# A minibinder for the NifU-like protein of Weissella soli

The target is the nitrogen fixation NifU-like protein from Weissella soli.

Target sequence: MALSNLDLLYRQVLVEYSQHPHHYGELAKRTGMGQGANASCGDRIVINVLRAETGLIAEIGWVGQGCAIHQASASMMSDLLVQHSVSEGRALIDQFLQLVRGDTVVQDGLGETVLLAGVQQFPARLPCATQPWHVMRDLLDEEKEVHHGRN

Starting binder: LPRLSPAEREELLREYQAQYDELVRQYREAERVDTARNRLNRTIAATYMRITLRWMRAVRAQAQ

Folding the sequences together gives this model.
Amino acid sequence: MALSNLDLLYRQVLVEYSQHPHHYGELAKRTGMGQGANASCGDRIVINVLRAETGLIAEIGWVGQGCAIHQASASMMSDLLVQHSVSEGRALIDQFLQLVRGDTVVQDGLGETVLLAGVQQFPARLPCATQPWHVMRDLLDEEKEVHHGRN
Amino acid sequence: LPRLSPAEREELLREYQAQYDELVRQYREAERVDTARNRLNRTIAATYMRITLRWMRAVRAQAQ
């Protein structure tokens, strides 16, 4: 029995995320919000962020609909980025996007999100994996502009 | 984890063991040549090996 990284990813998605997505829901308080839709696979997401006064991403909450890979990606991204600064989170997003596009980046900081590299074997699912990260990237870039100007 | 019959648990444990054994093989293959690709492949395999063992422990704990 041959197990591809895509097969393993679907097993993880089923066991870990299918009935209990991580960080799913609205936030009672938020400092930023972003949204996106992916025409090629029909996924939709809204992401809310609460930035602490320390400058860290204190909470992430997301809602939306999408395929199992999309929901797992939003969950894993949220697990990764909480408690990082905006700058650190932005760098991790860039590293993740390079990884899933097939660039061979070995990063200790990506944690379990490295497993989403399995979608390389099924390029039709690449937009499902990346959309939450694009939405978060744009959201974090807006946060940097606002908070950067407060010096 | 879903609630499973004893027979379903045994089948799932066999599937997880087969998965683990294949991941060990993939890890060893990625050890043969030290390239950036193989370092990534070792990281992925090792991560799934740890996750697979965690799932197996959870399934066994249901049987007790």

Nothing here is measured: all structures and effects on binding are a model's predictions.

## Binder helix 2 and target Glu112

Step 1 introduces A36Y, T47I, R50L and W55Y. In their presence, predicted binding appears greatly diminished, and the starting design remains the running best. The variant has no reliable placement, so only the old contacts can be read. Binder Arg50 pairs with target Glu112, a salt bridge leucine cannot make, and binder Trp55 covers target Arg11, Gln12 and Val15 with a larger ring than tyrosine offers. Either change could contribute.

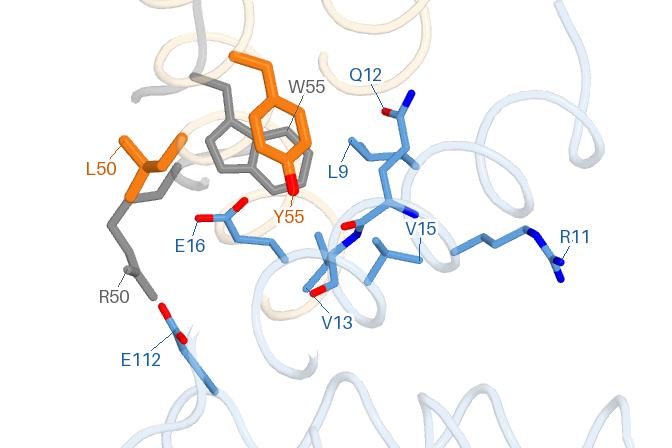
W55Y and R50L near target Gln12, Val15 and Glu112, with old side chains gray, new ones orange and target residues blue. Each close-up shows one of several predicted models, with close polar atoms joined by dashes; the text follows the consensus of the predictions, so the two can differ.

Step 2 tries A36Y, L40R and I51V. Their predicted effect on binding, judged against the running best, is a reduction, and the binder's position becomes uncertain. Binder Leu40 normally rests against target Leu99 and Thr104, where a charged arginine may fit poorly. Tyrosine also adds bulk where binder Ala36 meets that same threonine.

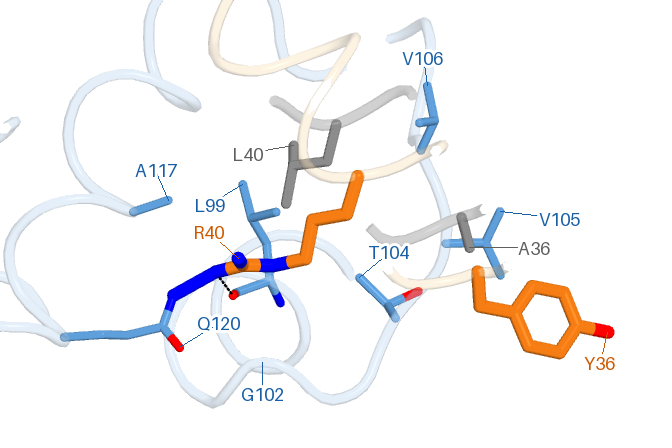
L40R and A36Y near target Leu99 and Thr104.

Step 3 combines Y16I, Q19N, A36G and Y48N. With these present, the binder's hold is expected to loosen sharply, and the model cannot settle on a complex. Binder Tyr48 lies against target Leu8 and Leu115 and hydrogen-bonds to the Leu9 backbone. Asparagine probably cannot fill that hydrophobic space, and shortening binder Gln19 may cost its hydrogen bond to target Arg11.

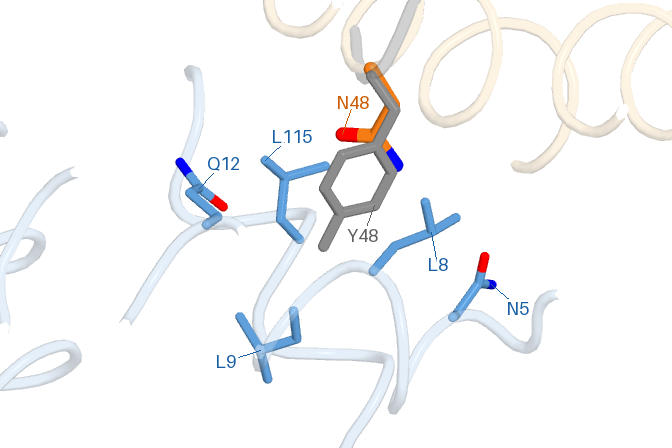
Y48N overlaid on the earlier design's pose, near target Leu8, Leu9 and Leu115.

Step 4 brings Y16R, R37Q and I51V. Binding-wise, the variant is predicted to be much improved, and it becomes the running best. On helix 1, binder Tyr16 only grazes target Val15, whereas the long, polar Arg16 hydrogen-bonds to target Gln12. Binder Gln37 gives up the arginine's contact with target Thr104, the smaller Val51 still meets target Glu112, and binder Thr47 gains target Val114. The new hydrogen bond is a plausible contributor, but no mutation is isolated.

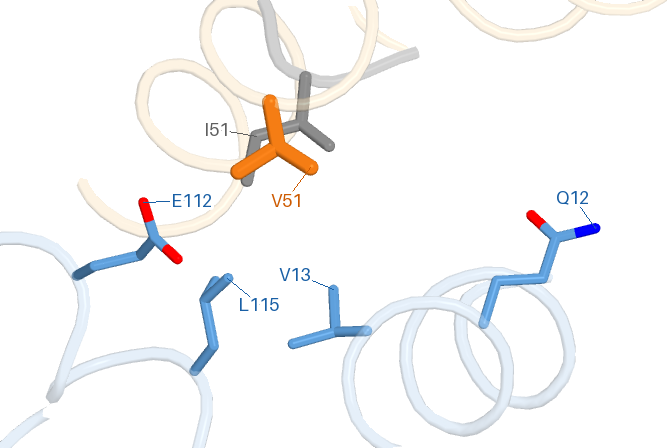
I51V near target Val13, Glu112 and Leu115.

## Around binder Arg54

Step 5 assesses A36K, A45G and R54Y. The binder is predicted to underperform the running best by a wide margin and cannot be docked with confidence. Binder Arg54 bridges target Glu16 and Glu112, and neutral tyrosine cannot balance those charges. Positions 36 and 45 have little contact to lose, though glycine may destabilize helix 2.

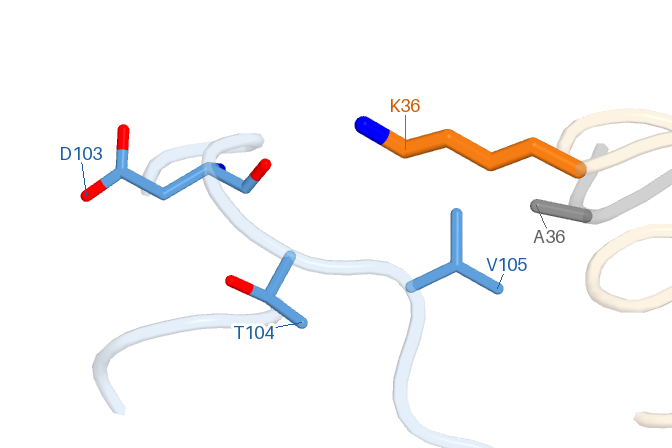
A36K overlaid on the earlier design's pose, near target Asp103, Thr104 and Val105.

Step 6 makes L23W, R39L, N41K and R54Y. Introduced into the binder, they give a severely compromised predicted affinity and no dependable pose. The salt bridges of binder Arg54 are again removed. Tryptophan may also crowd the spot where binder Leu23 meets target Leu9, and lysine may not reproduce the hydrogen bond from binder Asn41 to the target Met1 backbone.

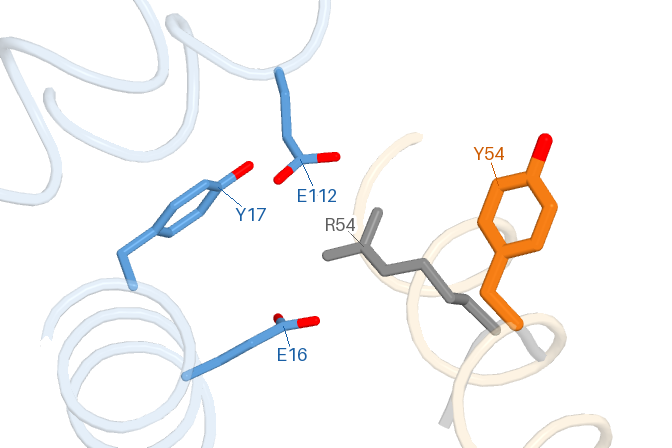
R54Y overlaid on the earlier design's pose, near target Glu16, Tyr17 and Glu112.

Step 7 carries N41Q, T47Y, Y48N and R54P. In their presence, modelled binding appears far weaker, with the placement unresolved. In the running best, binder Tyr48 nestles among target Leu6, Leu9, Tyr10 and Leu115, while Thr47 sits against target Glu112, Val114 and Leu115. Swapping large for small at both probably spoils the fit. Proline at 54 removes the charge and tends to break helices.

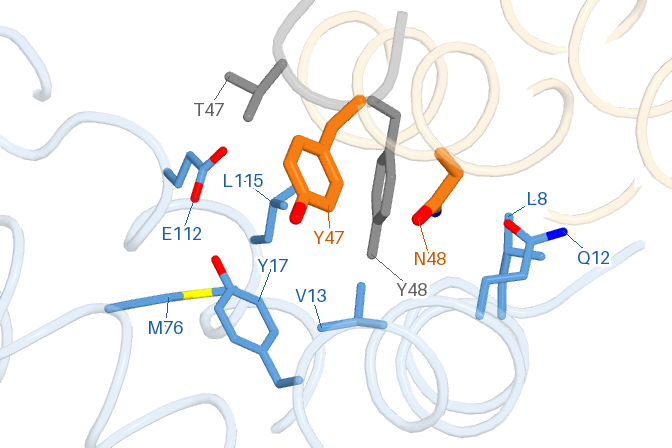
T47Y and Y48N near target Leu8, Glu112 and Leu115.

Step 8 tests Q19W, L23P, T47S and R54T. Their computed effect on binding is a large reduction, again without a trustworthy complex. Binder Gln19 and Leu23 both touch target Leu9, and a bulky ring and a proline may distort this stretch of helix 1. Serine lacks the methyl group of binder Thr47, and threonine cannot replace the salt bridges of Arg54.

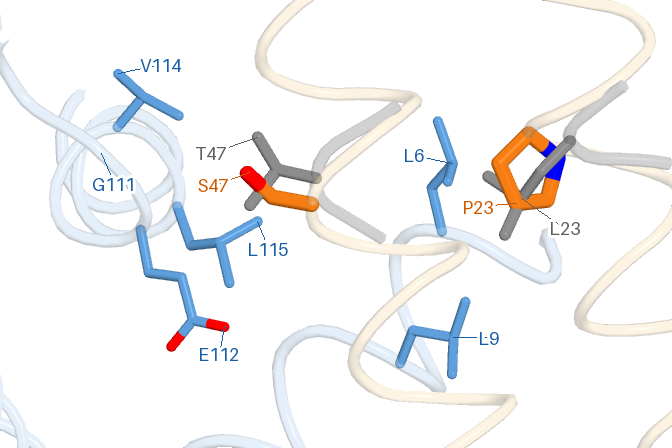
T47S and L23P near target Leu9, Val114 and Leu115.

## The target's N-terminal end

Step 9 introduces A36D, N41L and A45K. With them, the binder's hold is predicted to loosen greatly. Binder Leu41 loses the asparagine's contacts with target Met1 and Leu3, Lys45 reaches target Leu6, and Asp36 brushes target Thr104 and Val105. Further off, binder Arg54 and Trp55 both lose their polar bonds to target Glu16. These losses appear to outweigh the gains, which include binder Gln19 bonding to target Gln12 and Tyr48 reaching target Val13.

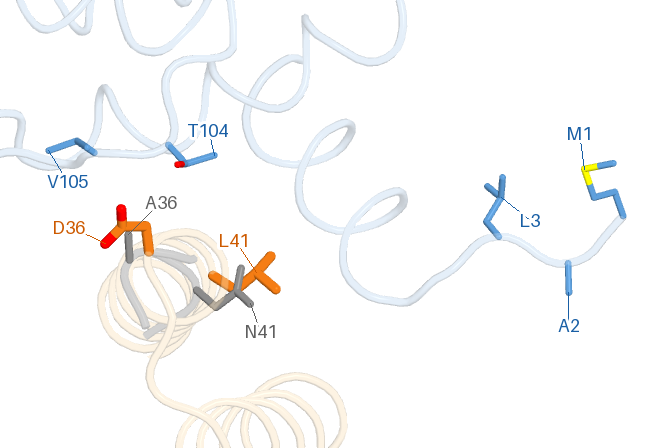
A36D and N41L near target Met1, Leu3 and Thr104.

Step 10 combines Q26Y, A36F and T47F. Binding-wise, the variant is predicted to be heavily impaired, and its orientation is uncertain. Binder Gln26 touches target Leu3 and hydrogen-bonds to the Ser4 backbone, an arrangement tyrosine may not keep. Phenylalanine at 47, like tyrosine earlier, may be too large beside target Val114 and Leu115.

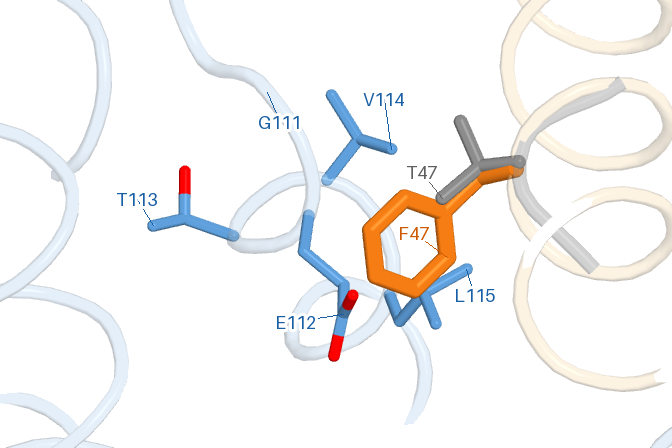
T47F overlaid on the earlier design's pose, near target Glu112, Val114 and Leu115.

Step 11 assesses Q26D, A36S, N41S and V51I. The binder is expected to fall far short of the running best, and no convincing complex forms in the model. Binder Gln26 and Asn41 both hydrogen-bond to backbone near the target's N-terminus, which shorter replacements may fail to reach. Isoleucine restores the starting residue beside target Glu112, with no separable effect.

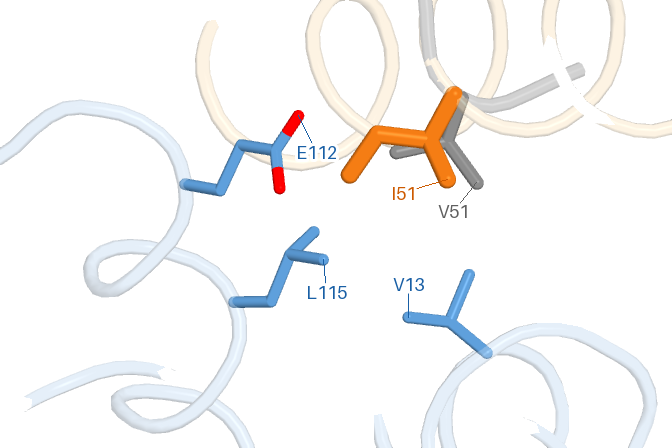
V51I near target Val13, Glu112 and Leu115.

Step 12 makes E10R, E22Y, Q26M and T52V. They give an improved predicted affinity, and this variant becomes the running best. Binder Glu22 only skims target Ser4, whereas Tyr22 lies against target Ala2, Asn5 and Leu6 and hydrogen-bonds to the Ala2 backbone. Binder Met26 trades the glutamine's contacts for a hydrophobic one with target Leu6. Binder Gln19 gains a hydrogen bond to target Gln12, and Tyr48 reaches target Val13. Binder Arg10 makes no lasting contact and Val52 still only grazes target Leu9, so better coverage of the target's N-terminal helix is the likelier explanation.

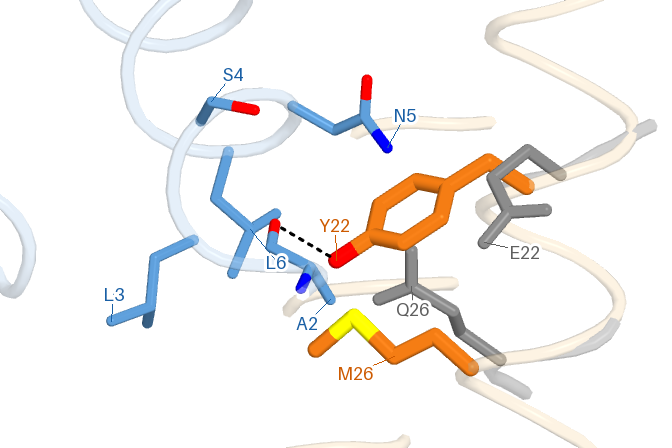
E22Y and Q26M near target Ala2, Asn5 and Leu6.

Step 13 tries Y22D, M26A, Q37R and V51I. In their presence, predicted binding appears diminished. Binder Asp22 hydrogen-bonds to target Asn5 but lacks the ring's broad contact, and Ala26 no longer reaches target Leu6. Binder Arg37 finds no stable partner. Ile51 presses more closely on target Val13 and Glu112, while binder Arg54 loses target Glu16. Uncovering Leu6 and losing that salt bridge probably both matter.

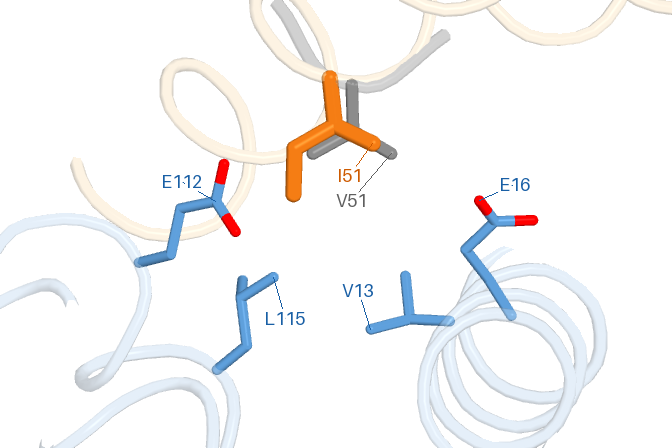
V51I near target Val13, Glu16 and Glu112.

## Target Leu9 and the Thr104 loop

Step 14 brings L23I, M26E, A36K and Q37R. Their predicted effect on binding, judged against the running best, is a large reduction. Binder Ile23 keeps target Leu9, and Lys36 and Arg37 stay marginal near target Thr104. The charged binder Glu26 leaves target Leu6 for Met1, and Tyr48 loses target Val13. Weaker hydrophobic packing may contribute, but the contacts do not fully explain so large a drop.

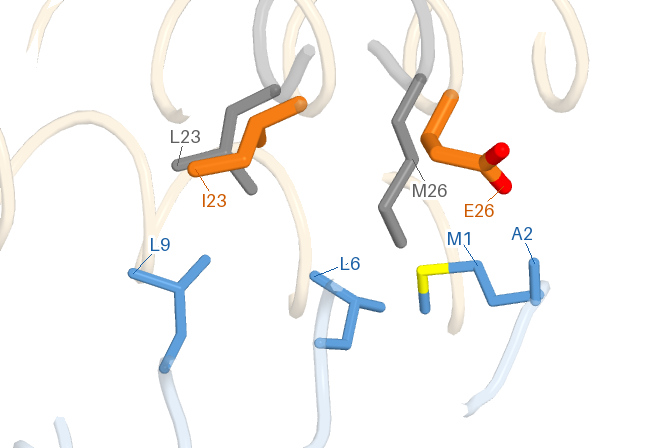
L23I and M26E near target Met1, Leu6 and Leu9.

Step 15 tests Q19M, L23A, A36I and L40E. With these present, the modelled hold loosens markedly and the binder shifts. Binder Met19 cannot make the glutamine's hydrogen bond to target Gln12, and both it and Ala23 only brush target Leu9. Binder Glu40 leaves target Leu99 and Gln107 for Val106, perhaps because a charge suits the leucine poorly, and Ile36 loses touch. Binder Arg16 swaps target Gln12 for a salt bridge with Glu16, which apparently does not compensate.

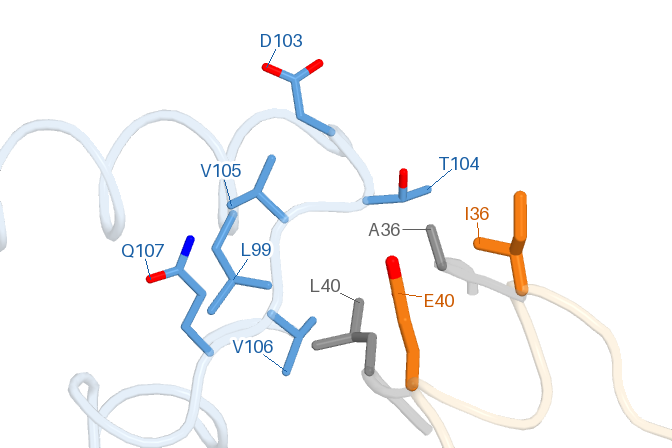
L40E and A36I near target Leu99, Val106 and Gln107.

Step 16 combines Y22F, L23A and A36I. Binding-wise, the variant is predicted to be strongly impaired. Binder Phe22 keeps target Asn5 and Leu6 but, lacking a hydroxyl, loses the bond to Ala2. Binder Ala23 falls away from target Leu9, and Arg16 and Gln19 lose their hydrogen bonds to target Gln12. New contacts, including binder Ile36 with target Thr104 and Arg16 with target Glu16, seem insufficient to offset the looser helix 1.

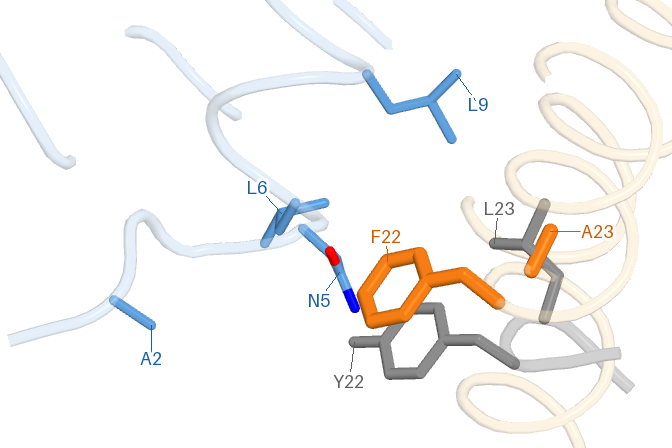
Y22F and L23A near target Ala2, Leu6 and Leu9.

## The interface as a whole

The best design comes from step 12 and carries E10R, Y16R, E22Y, Q26M, R37Q, I51V and T52V. Its interface is confidently modelled, and it is predicted to bind far better than the starting design.

Final binder: LPRLSPAERRELLRERQAQYDYLVRMYREAERVDTAQNRLNRTIAATYMRVVLRWMRAVRAQAQ

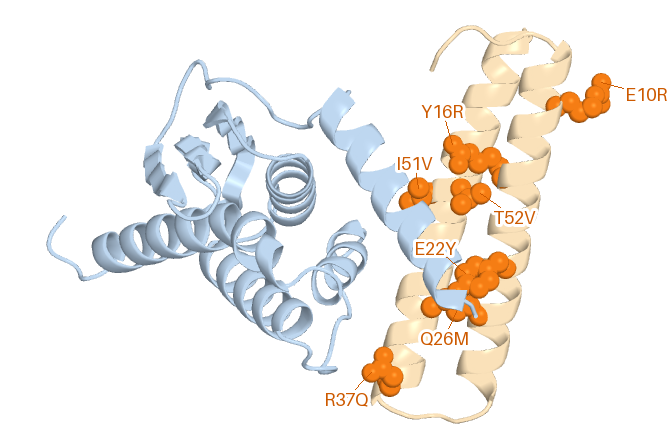
The final complex, with the target pale blue, the binder pale orange and side chains that differ from the start as orange spheres.

Because mutations always come in groups, the preference at each position is an inference. On binder helix 1, the predictions favor long hydrogen-bonding side chains, Arg16 and Gln19, facing target Gln12. They favor tyrosine at 22, offering a ring and a hydroxyl to the target's N-terminal end, and hydrophobic Leu23 and Met26 against target Leu9 and Leu6.

On helix 2, they favor leucine at 40 against target Leu99, compact threonines at 43 and 47 beside target Val114, and a large aromatic Tyr48 among target Leu6, Leu9, Tyr10, Val13 and Leu115. Binder Arg54 supplies a positive charge between target Glu16 and Glu112, while Trp55 covers target Gln12 and Val13 and hydrogen-bonds to Glu16.

The predictions argue against removing the charge at binder position 54, shrinking 22, 23 or 48, placing rings at 47, charging 26 or 40, and putting proline in either helix. Position 36 is peripheral, and no variant that replaces its alanine comes out ahead.